The target is a cytidine deaminase from Chloroflexota.

Target sequence: MVQPNVIDERKLNALKVLASQSAQNAYAPYSRYKVGAAVLVEDGRIYGGCNIENAAYPSGICAERVAIFKAVEAGHRKIIALAVSTANGGSPCGACRQVMREFLDDDTPIFILNGVGELVEEMKFSDLLPRSFGPEDLQISA

Starting binder sequence: GEEYLEELEELIEELDEDPDEDINDDYYDALFEAYMYFLKYFDDEERAKEILKLLEKVYTEEDKEAFKKAAKIILEAFEEAQ

This is the structural model for those sequences.
């Protein structure tokens, strides 16, 4: 018998480690707020990311989006877990939540970690962005 | 807690005795839990970041030397605290 939605604890721990270690690669000279993230895809691969600030602030990119975009560029379309690491256990920003909405399901686990990888909070994606605009909202034009 | 430290000592010995032994779930579980125990007991961000860097190598490269280094840092921290 196969449990297709059971995520291996080793993979979840790897996700947490990579998210936390990716924060060390952050380019955040303006805020000094280092963020790391990692995403787990269906085939067990994990993609990490860190925030990359820009002097023109709107041109910066958050850690979560870097991780997601690396996974998408590698050909993946479904993210089954996401971890984010910050010094104070902060939550993803609103823009990142909308990007997550495109590739995560409502019940996808989200792990909020501190800067050394301790779990601060576990939640489902729908807790971050309830009743969100998504791909199904564009299907009404047919 | 302390049971993971004893397990780490045994796993280091196993790797020293047979360098070709594969790192399996027992190794990953013991090291991760020992790291969590270290974080609970010590407020040592510098060592925590060093261990975390080694953990990444263990998880992404199955790096046996990184395993032993991370485990020794944890074990030495608890030995020093006695």
């Amino acid at each position: 018998m196969v449990q297709p939605n059971v995520i291996d604890e080793r993979k979840l721990n790897a996700l947490k480690v990579l998210a936390s270690q990716s924060a060390q690669n952050a380019y955040a000279p303006y805020s000094r707020y280092k963020v790391g993230a990692a995403v787990l895809v269906e085939d067990g691969r994990i993609y990490g990311g860190c925030n990359i600030e820009n002097a023109a602030y709107p041109s910066g990119i958050c850690a979560e989006r870097v991780a997601i975009f690396k996974a998408v560029e590698a050909g993946h379309r479904k993210i089954i877990a996401l971890a984010v690491s910050t010094a104070n256990g902060g939550s993803p920003c609103g823009a990142c939540r909308q990007v997550m909405r495109e590739f995560l399901d409502d019940d996808t686990p989200i792990f909020i970690l501190n800067g050394v990888g301790e779990l601060v909070e576990e939640m489902k994606f729908s807790d971050l962005l309830p009743r969100s605009f998504g791909p199904e909202d564009l299907q009404i034009s047919a | 807690g302390e049971e993971y430290l004893e397990e780490l000592e045994e796993l280091i010995e196993e790797l020293d005795e047979d360098p070709d032994e594969d790192i399996n779930d027992d190794y990953y579980d013991a090291l991760f839990e020992a790291y969590m125990y270290f974080l609970k007991y010590f407020d040592d961000e510098e060592r925590a970041k060093e261990i975390l860097k080694l953990l990444e190598k263990v998880y992404t490269e199955e790096d046996k030397e990184a395993f032993k280094k991370a485990a020794k840092i944890i074990l030495e921290a608890f030995e020093e605290a006695q």

All structures and binding changes here are predicted by a computational model, not measured.

## Variant 1: L55R

Leu55, in the binder's third helix, rests against target Val17. What does L55R do to predicted binding?

Result: It weakens it greatly, and the model cannot place the binder reliably. A long, charged side chain probably suits this nonpolar contact poorly.

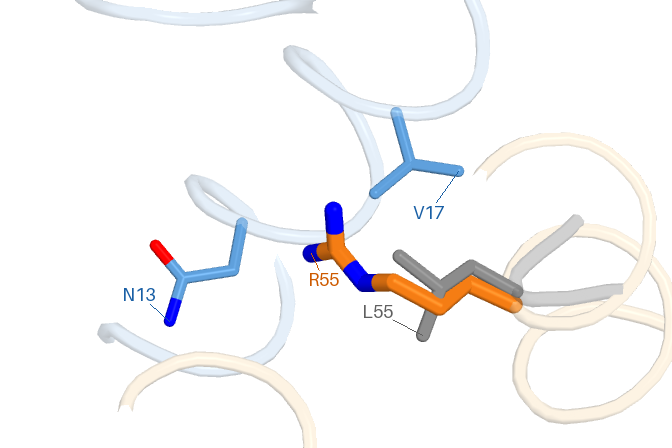
L55R near target Asn13 and Val17, overlaid on the parent pose, with the old side chain gray, the new one orange and target residues blue. In every panel, a dashed line is a polar contact in that particular model; some don't hold up in repeat predictions, and the text doesn't count them.

## Variant 2: Y28V/L39A

In the binder's second helix, Tyr28 lies against and hydrogen-bonds to target Arg10, while Leu39 touches target Val116 and Glu118. How does Y28V/L39A change predicted affinity?

Result: It falls sharply, leaving no dependable binding arrangement. Both side chains shrink and may leave gaps, but their effects cannot be separated.

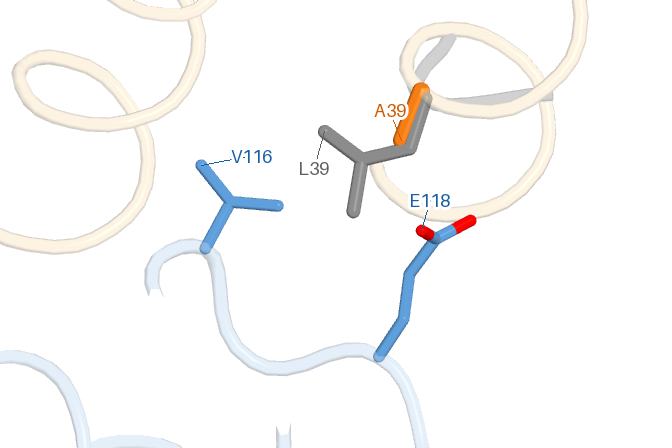
L39A overlaid on the parent pose, with target Val116 and Glu118.

## Variant 3: M36Y

Binder Met36 only grazes target Gly117. What would you expect from M36Y?

Result: Expect roughly unchanged binding. The tyrosine meets target Gly117 and Glu118 and hydrogen-bonds to the backbone of Gly117 and Leu119. These additions bring no clear gain, perhaps because they only replace bonds to water.

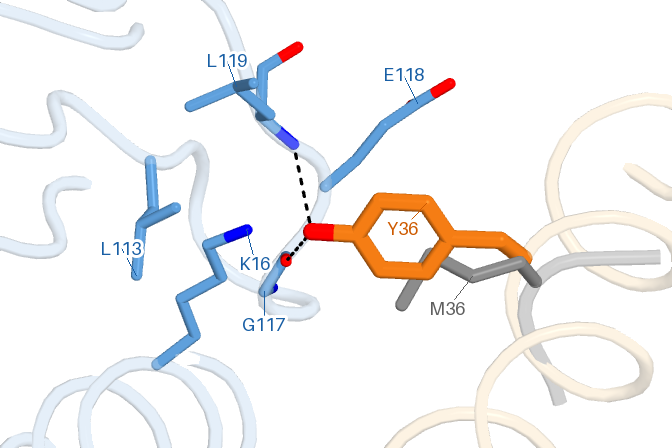
M36Y with target Lys16, Leu113, Gly117, Glu118 and Leu119.

## Variant 4: Y59E

Binder Tyr59 covers Arg10, Asn13, Ala14 and Val17 along a target helix. Is Y59E a downgrade from the parent sequence?

Result: Yes, a large predicted downgrade, with the binder's placement uncertain. Glutamate probably cannot replace the ring's broad, largely nonpolar surface.

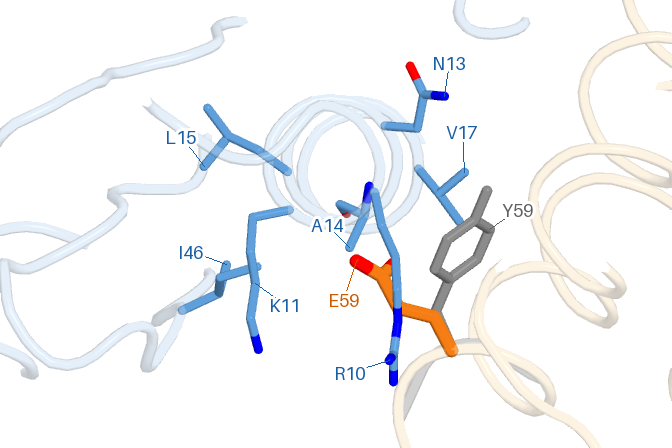
Y59E overlaid on the parent pose, near target Arg10, Asn13, Ala14 and Val17.

## Variant 5: E62Y

Glu62, in a binder loop, forms a salt bridge with target Arg10. Would E62Y tighten or loosen the grip?

Result: Loosen it considerably, the model predicts. Tyr62 makes no lasting contact. Binder Asp25 and Asp29 engage Arg10 instead, and Lys53 gains a backbone hydrogen bond to target Gln21, but binder Tyr59 leaves target Asn13 and Val17. That shift may matter alongside the lost bridge.

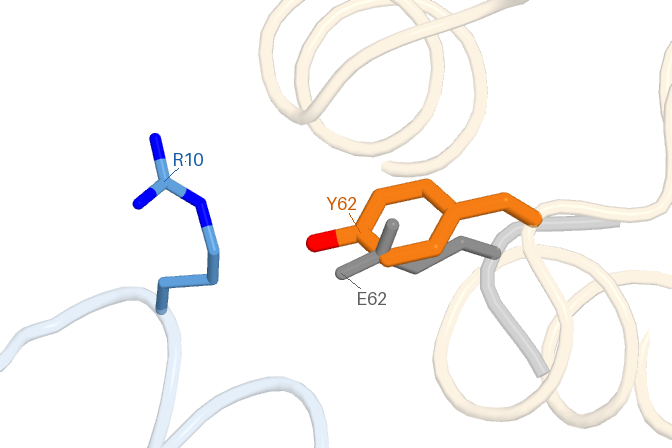
E62Y with target Arg10.

## Variant 6: K40S/Y59D

Binder Lys40 has no regular target contact, while Tyr59 spans the target helix from Arg10 to Val17. Is K40S/Y59D a tighter or looser binder than the parent sequence?

Result: Much looser in the prediction, with no trustworthy complex. Given Y59E, losing the ring is the likelier cause, although K40S could contribute.

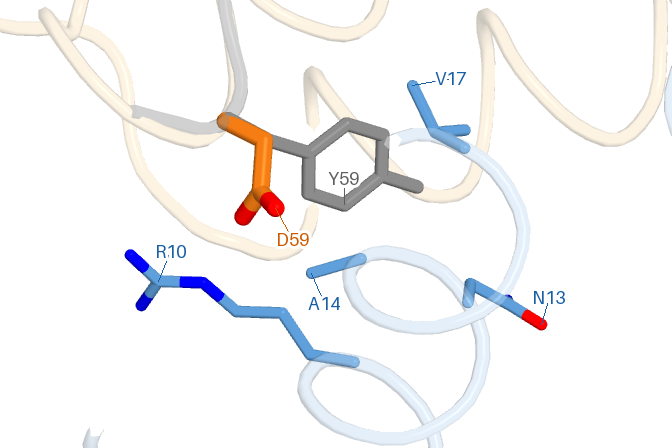
Y59D overlaid on the parent pose, with target Arg10, Asn13, Ala14 and Val17.

## Variant 7: K49G

Binder Lys49, in the third helix, leans on target Gln24. What does K49G do to binding?

Result: It greatly weakens predicted binding. Gly49 merely brushes target Gln21. Glycine gives up the Gln24 contact and may also destabilize the helix.

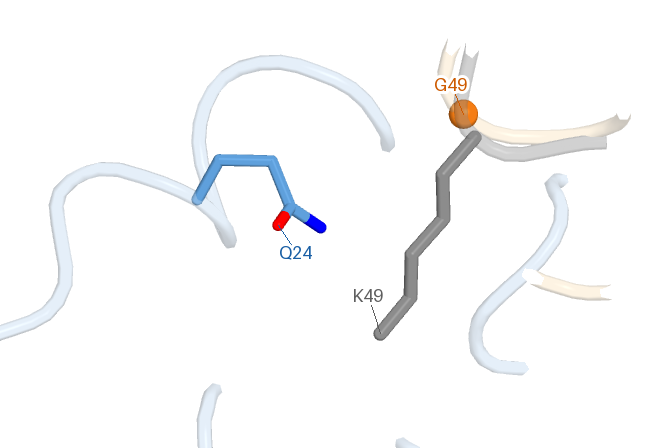
K49G with target Gln24.

## Variant 8: L52I/E56M

Binder Leu52 nestles among target Val17, Ser20, Gln21 and Val116, and binder Glu56 touches Gln21. What happens to predicted affinity with L52I/E56M?

Result: It drops steeply, and no convincing complex emerges. Isoleucine branches nearer the backbone and may fit this niche badly, but the methionine could also be responsible.

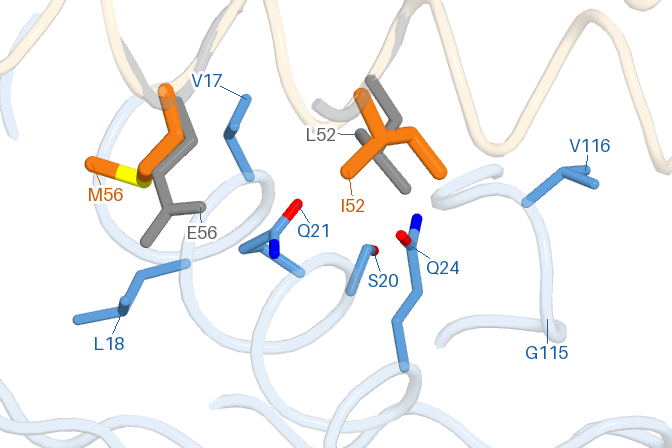
L52I/E56M near target Val17, Ser20, Gln21 and Val116.

## Variant 9: D25E/L39M

Binder Asp25 skims target Arg10, and Leu39 meets target Val116 and Glu118. What would you expect if D25E/L39M were applied?

Result: Expect much weaker binding. Glu25 forms a salt bridge with Arg10, and Met39 keeps Val116 while binder Met36 takes over Glu118. However, binder Tyr35 loses its hydrogen bond to the Val116 backbone, and binder Ala48 leaves that residue too. The disturbance around Val116 may outweigh the new bridge.

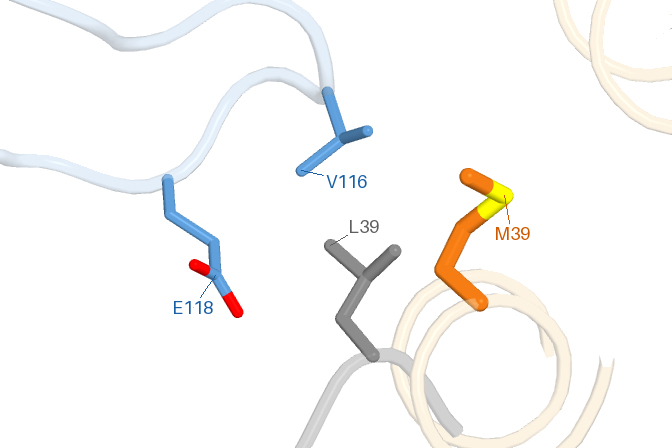
L39M with target Val116 and Glu118.

## Variant 10: K40P/L52Q

Binder Lys40 makes no steady contact, whereas Leu52 sits between target Val116 and the helix bearing Val17. Should K40P/L52Q be considered a downgrade?

Result: Yes, a severe one in the model, which finds no reliable placement. Proline can disrupt a helix, and glutamine brings a polar group between valines; either could explain it.

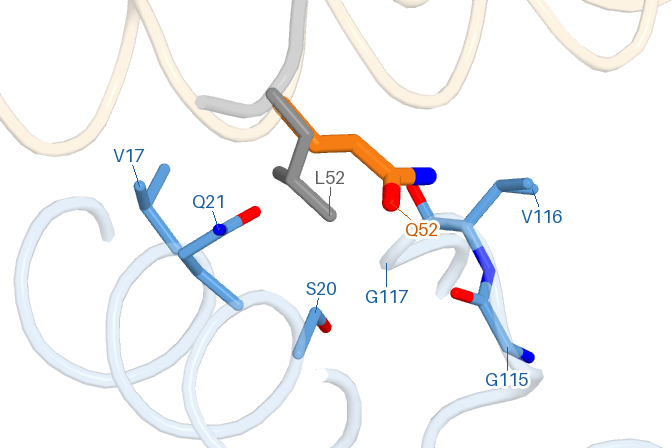
L52Q overlaid on the parent pose, near target Val17, Ser20, Gln21 and Val116.

## Variant 11: Y35I/E56H

Binder Tyr35 hydrogen-bonds to the backbone of target Val116, and Glu56 lies against target Gln21. Would Y35I/E56H tighten or loosen the grip?

Result: The predicted grip is far looser, and the binder's position is unresolved. Isoleucine lacks tyrosine's hydroxyl and histidine may crowd Gln21, but neither is tested alone.

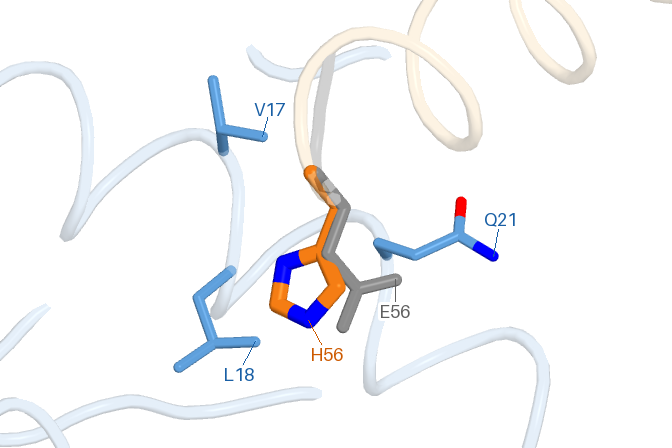
E56H overlaid on the parent pose, with target Val17, Leu18 and Gln21.

## Variant 12: M36S/K53T

Binder Met36 lightly touches target Gly117, and Lys53 rests on target Gln21. Relative to the parent sequence, is M36S/K53T tighter or looser?

Result: Far looser, as modelled. Ser36 has no persistent contact, while Thr53 hydrogen-bonds to Gln21. Both replacements are shorter and less favorable in helices, which may cost more than that bond provides.

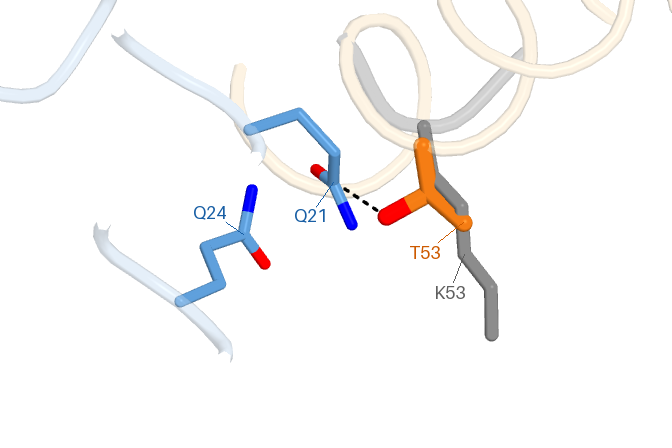
K53T with target Gln21 and Gln24.

## Variant 13: E56A

Binder Glu56 sits against target Gln21. What does E56A do to binding?

Result: It strengthens predicted binding, and this variant becomes the parent sequence. Ala56 still touches Gln21, and binder Lys53 gains a backbone hydrogen bond to it. A small, helix-favoring residue may let the helices settle closer.

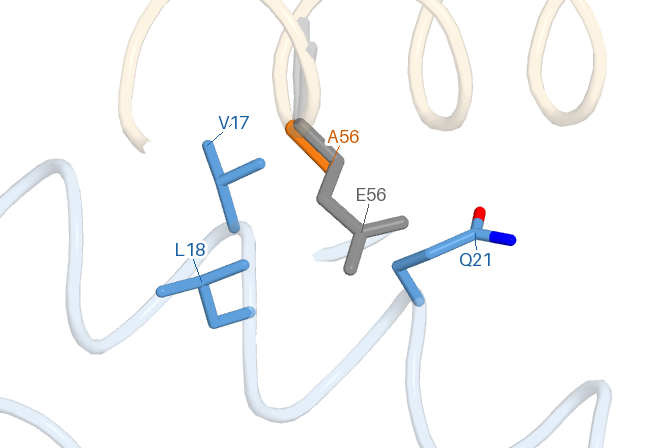
E56A with target Val17, Leu18 and Gln21.

## Variant 14: E45L

Binder Glu45 makes only glancing contact with target Val116. How does predicted affinity respond to E45L?

Result: It holds steady, so the mutation is not kept. Leu45 is just as marginal, probably too distant to benefit from being hydrophobic.

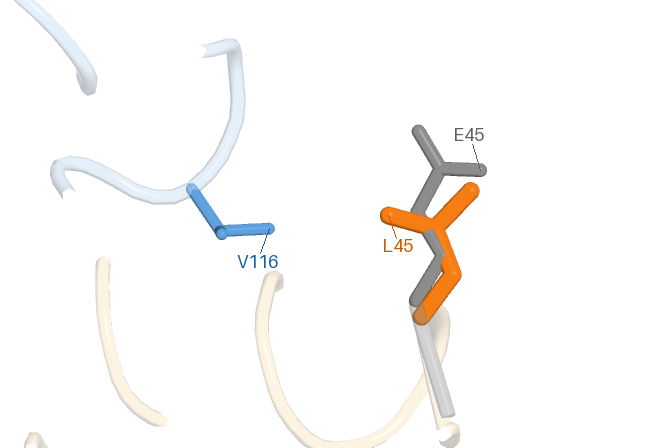
E45L with target Val116.

## Variant 15: Y59D

In the current parent sequence, Tyr59 covers target Asn13, Ala14 and Val17. What would you expect from Y59D alone?

Result: Expect far weaker binding. Asp59 forms a salt bridge with target Arg10, which binder Asp25 also leans on, but binder Lys53 and Ala56 lose target Gln21. As with Y59E, a charge seems a poor substitute for the ring, which may help seat the whole helix.

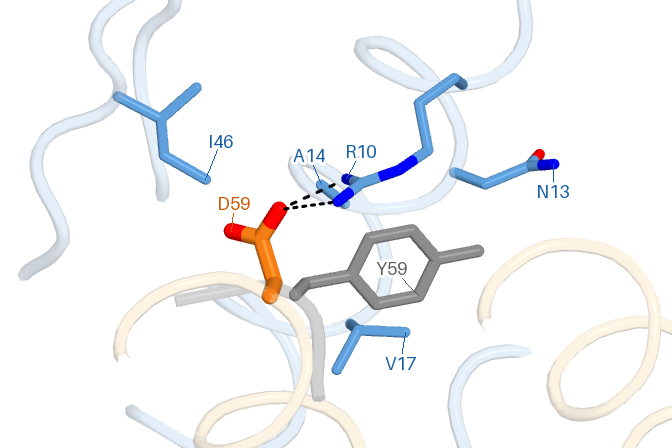
Y59D with target Arg10, Asn13, Ala14, Val17 and Ile46.

## Variant 16: Y28R/L39Y

Binder Tyr28 rests against target Arg10, and Leu39 against target Val116 and Glu118. Is Y28R/L39Y a downgrade?

Result: No, it is predicted to be a lateral move and is not kept. Arg28 has no stable contact, but binder Asp25, Asp26 and Asp29 gather around Arg10, with Asp26 forming a salt bridge. Tyr39 retains Val116, although binder Ala48 loses it. Gains and losses may cancel.

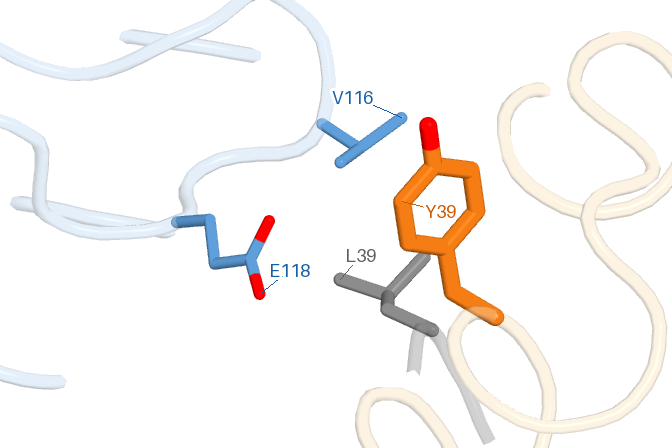
L39Y with target Val116 and Glu118.

## Variant 17: D25E

Binder Asp25 now forms a salt bridge with target Arg10. Would D25E tighten or loosen the grip?

Result: Neither, the model suggests, so Asp25 stays. Glu25 keeps the bridge and lies along Arg10, but approaches the like charge of target Asp8, possibly offsetting any gain. This points to L39M as the problem in variant 9, though the parent sequence differed.

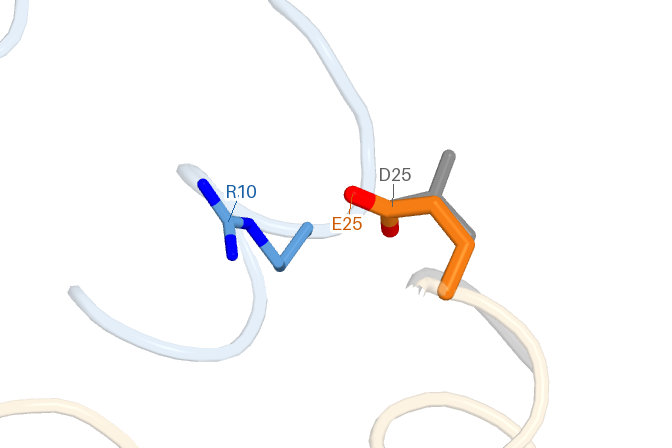
D25E with target Arg10.

## Variant 18: A56Q

Binder Ala56 touches target Gln21. Is A56Q tighter or looser than the parent sequence?

Result: Looser, by prediction. Gln56 reaches target Leu18 as well as Gln21, but binder Thr60 loses Leu18. Glutamine is uncharged yet about as large as glutamate, so alanine's advantage probably owes something to its size.

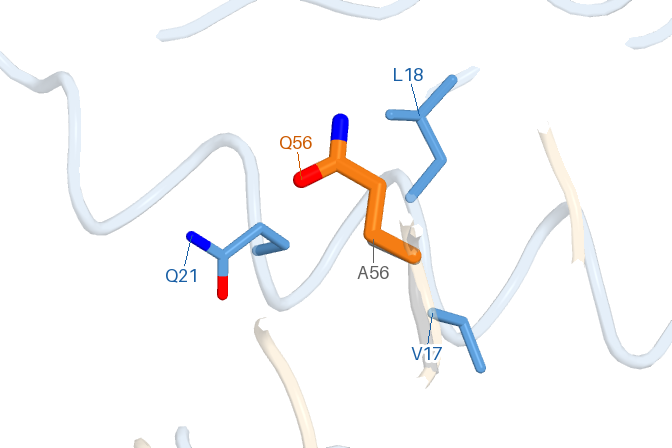
A56Q with target Val17, Leu18 and Gln21.

## Variant 19: Y28F/F32Y

Binder Tyr28 contacts target Arg10, and Phe32 contacts target Asn13 and Val17. What does Y28F/F32Y do to binding?

Result: It strengthens predicted binding, and both mutations are kept. Phe28 spreads across target Arg10, Asn13, Ala14 and Val17, while Tyr32 preserves the earlier contacts. Binder Asp25 settles against Arg10, and Tyr59 shifts from Asn13 and Val17 to target Leu18, hydrogen-bonding to target Lys11. Losing its hydroxyl may let ring 28 sit deeper, but neither mutation can be credited alone.

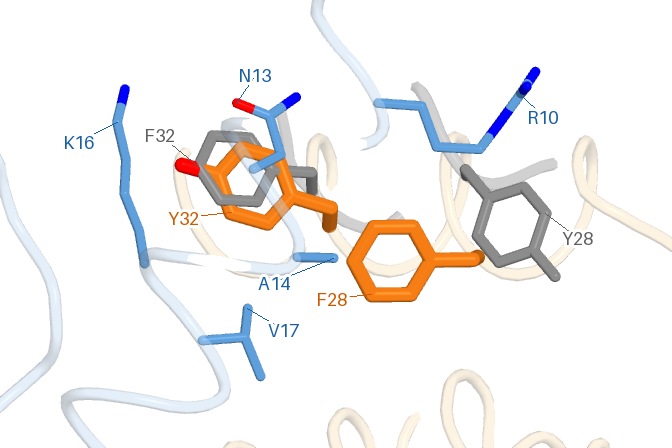
Y28F/F32Y with target Arg10, Asn13, Ala14, Lys16 and Val17.

## What the predictions favor

The best design, Y28F/F32Y/E56A, improves on the start in predicted binding and has a confidently modelled interface.

Final sequence: GEEYLEELEELIEELDEDPDEDINDDYFDALYEAYMYFLKYFDDEERAKEILKLLAKVYTEEDKEAFKKAAKIILEAFEEAQ

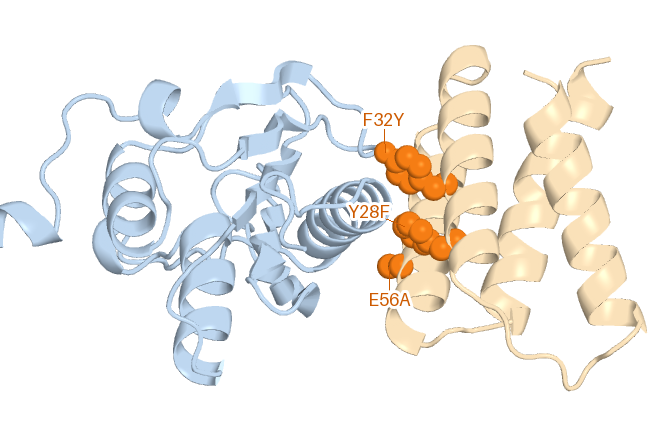
The final complex, with the target pale blue, the binder pale orange and the changed side chains as orange spheres.

The predictions favor broad, mostly nonpolar coverage of the target helix around Ala14, Val17 and Leu18. The binder supplies it with rings at 28, 32 and 59, leucines at 52 and 55, and Thr60. Near target Gln21 and Gln24, they favor a small alanine at binder position 56, with Lys49 and Lys53 retained.

At one end of the site, binder Tyr35 hydrogen-bonds to the backbone of target Val116, while Leu39 and Ala48 surround that residue. At the other, target Arg10 draws acidic partners, finally binder Asp25 and Asp29. Binder Glu62 is also worth keeping, although its salt bridge is absent from the final model.

The predictions argue against arginine at binder position 55, acids at 59, glycine at 49 and a longer side chain at 56. Tyrosine at 36 and leucine at 45 add little, and a new hydrogen bond or salt bridge is no assurance of a gain when existing contacts are lost.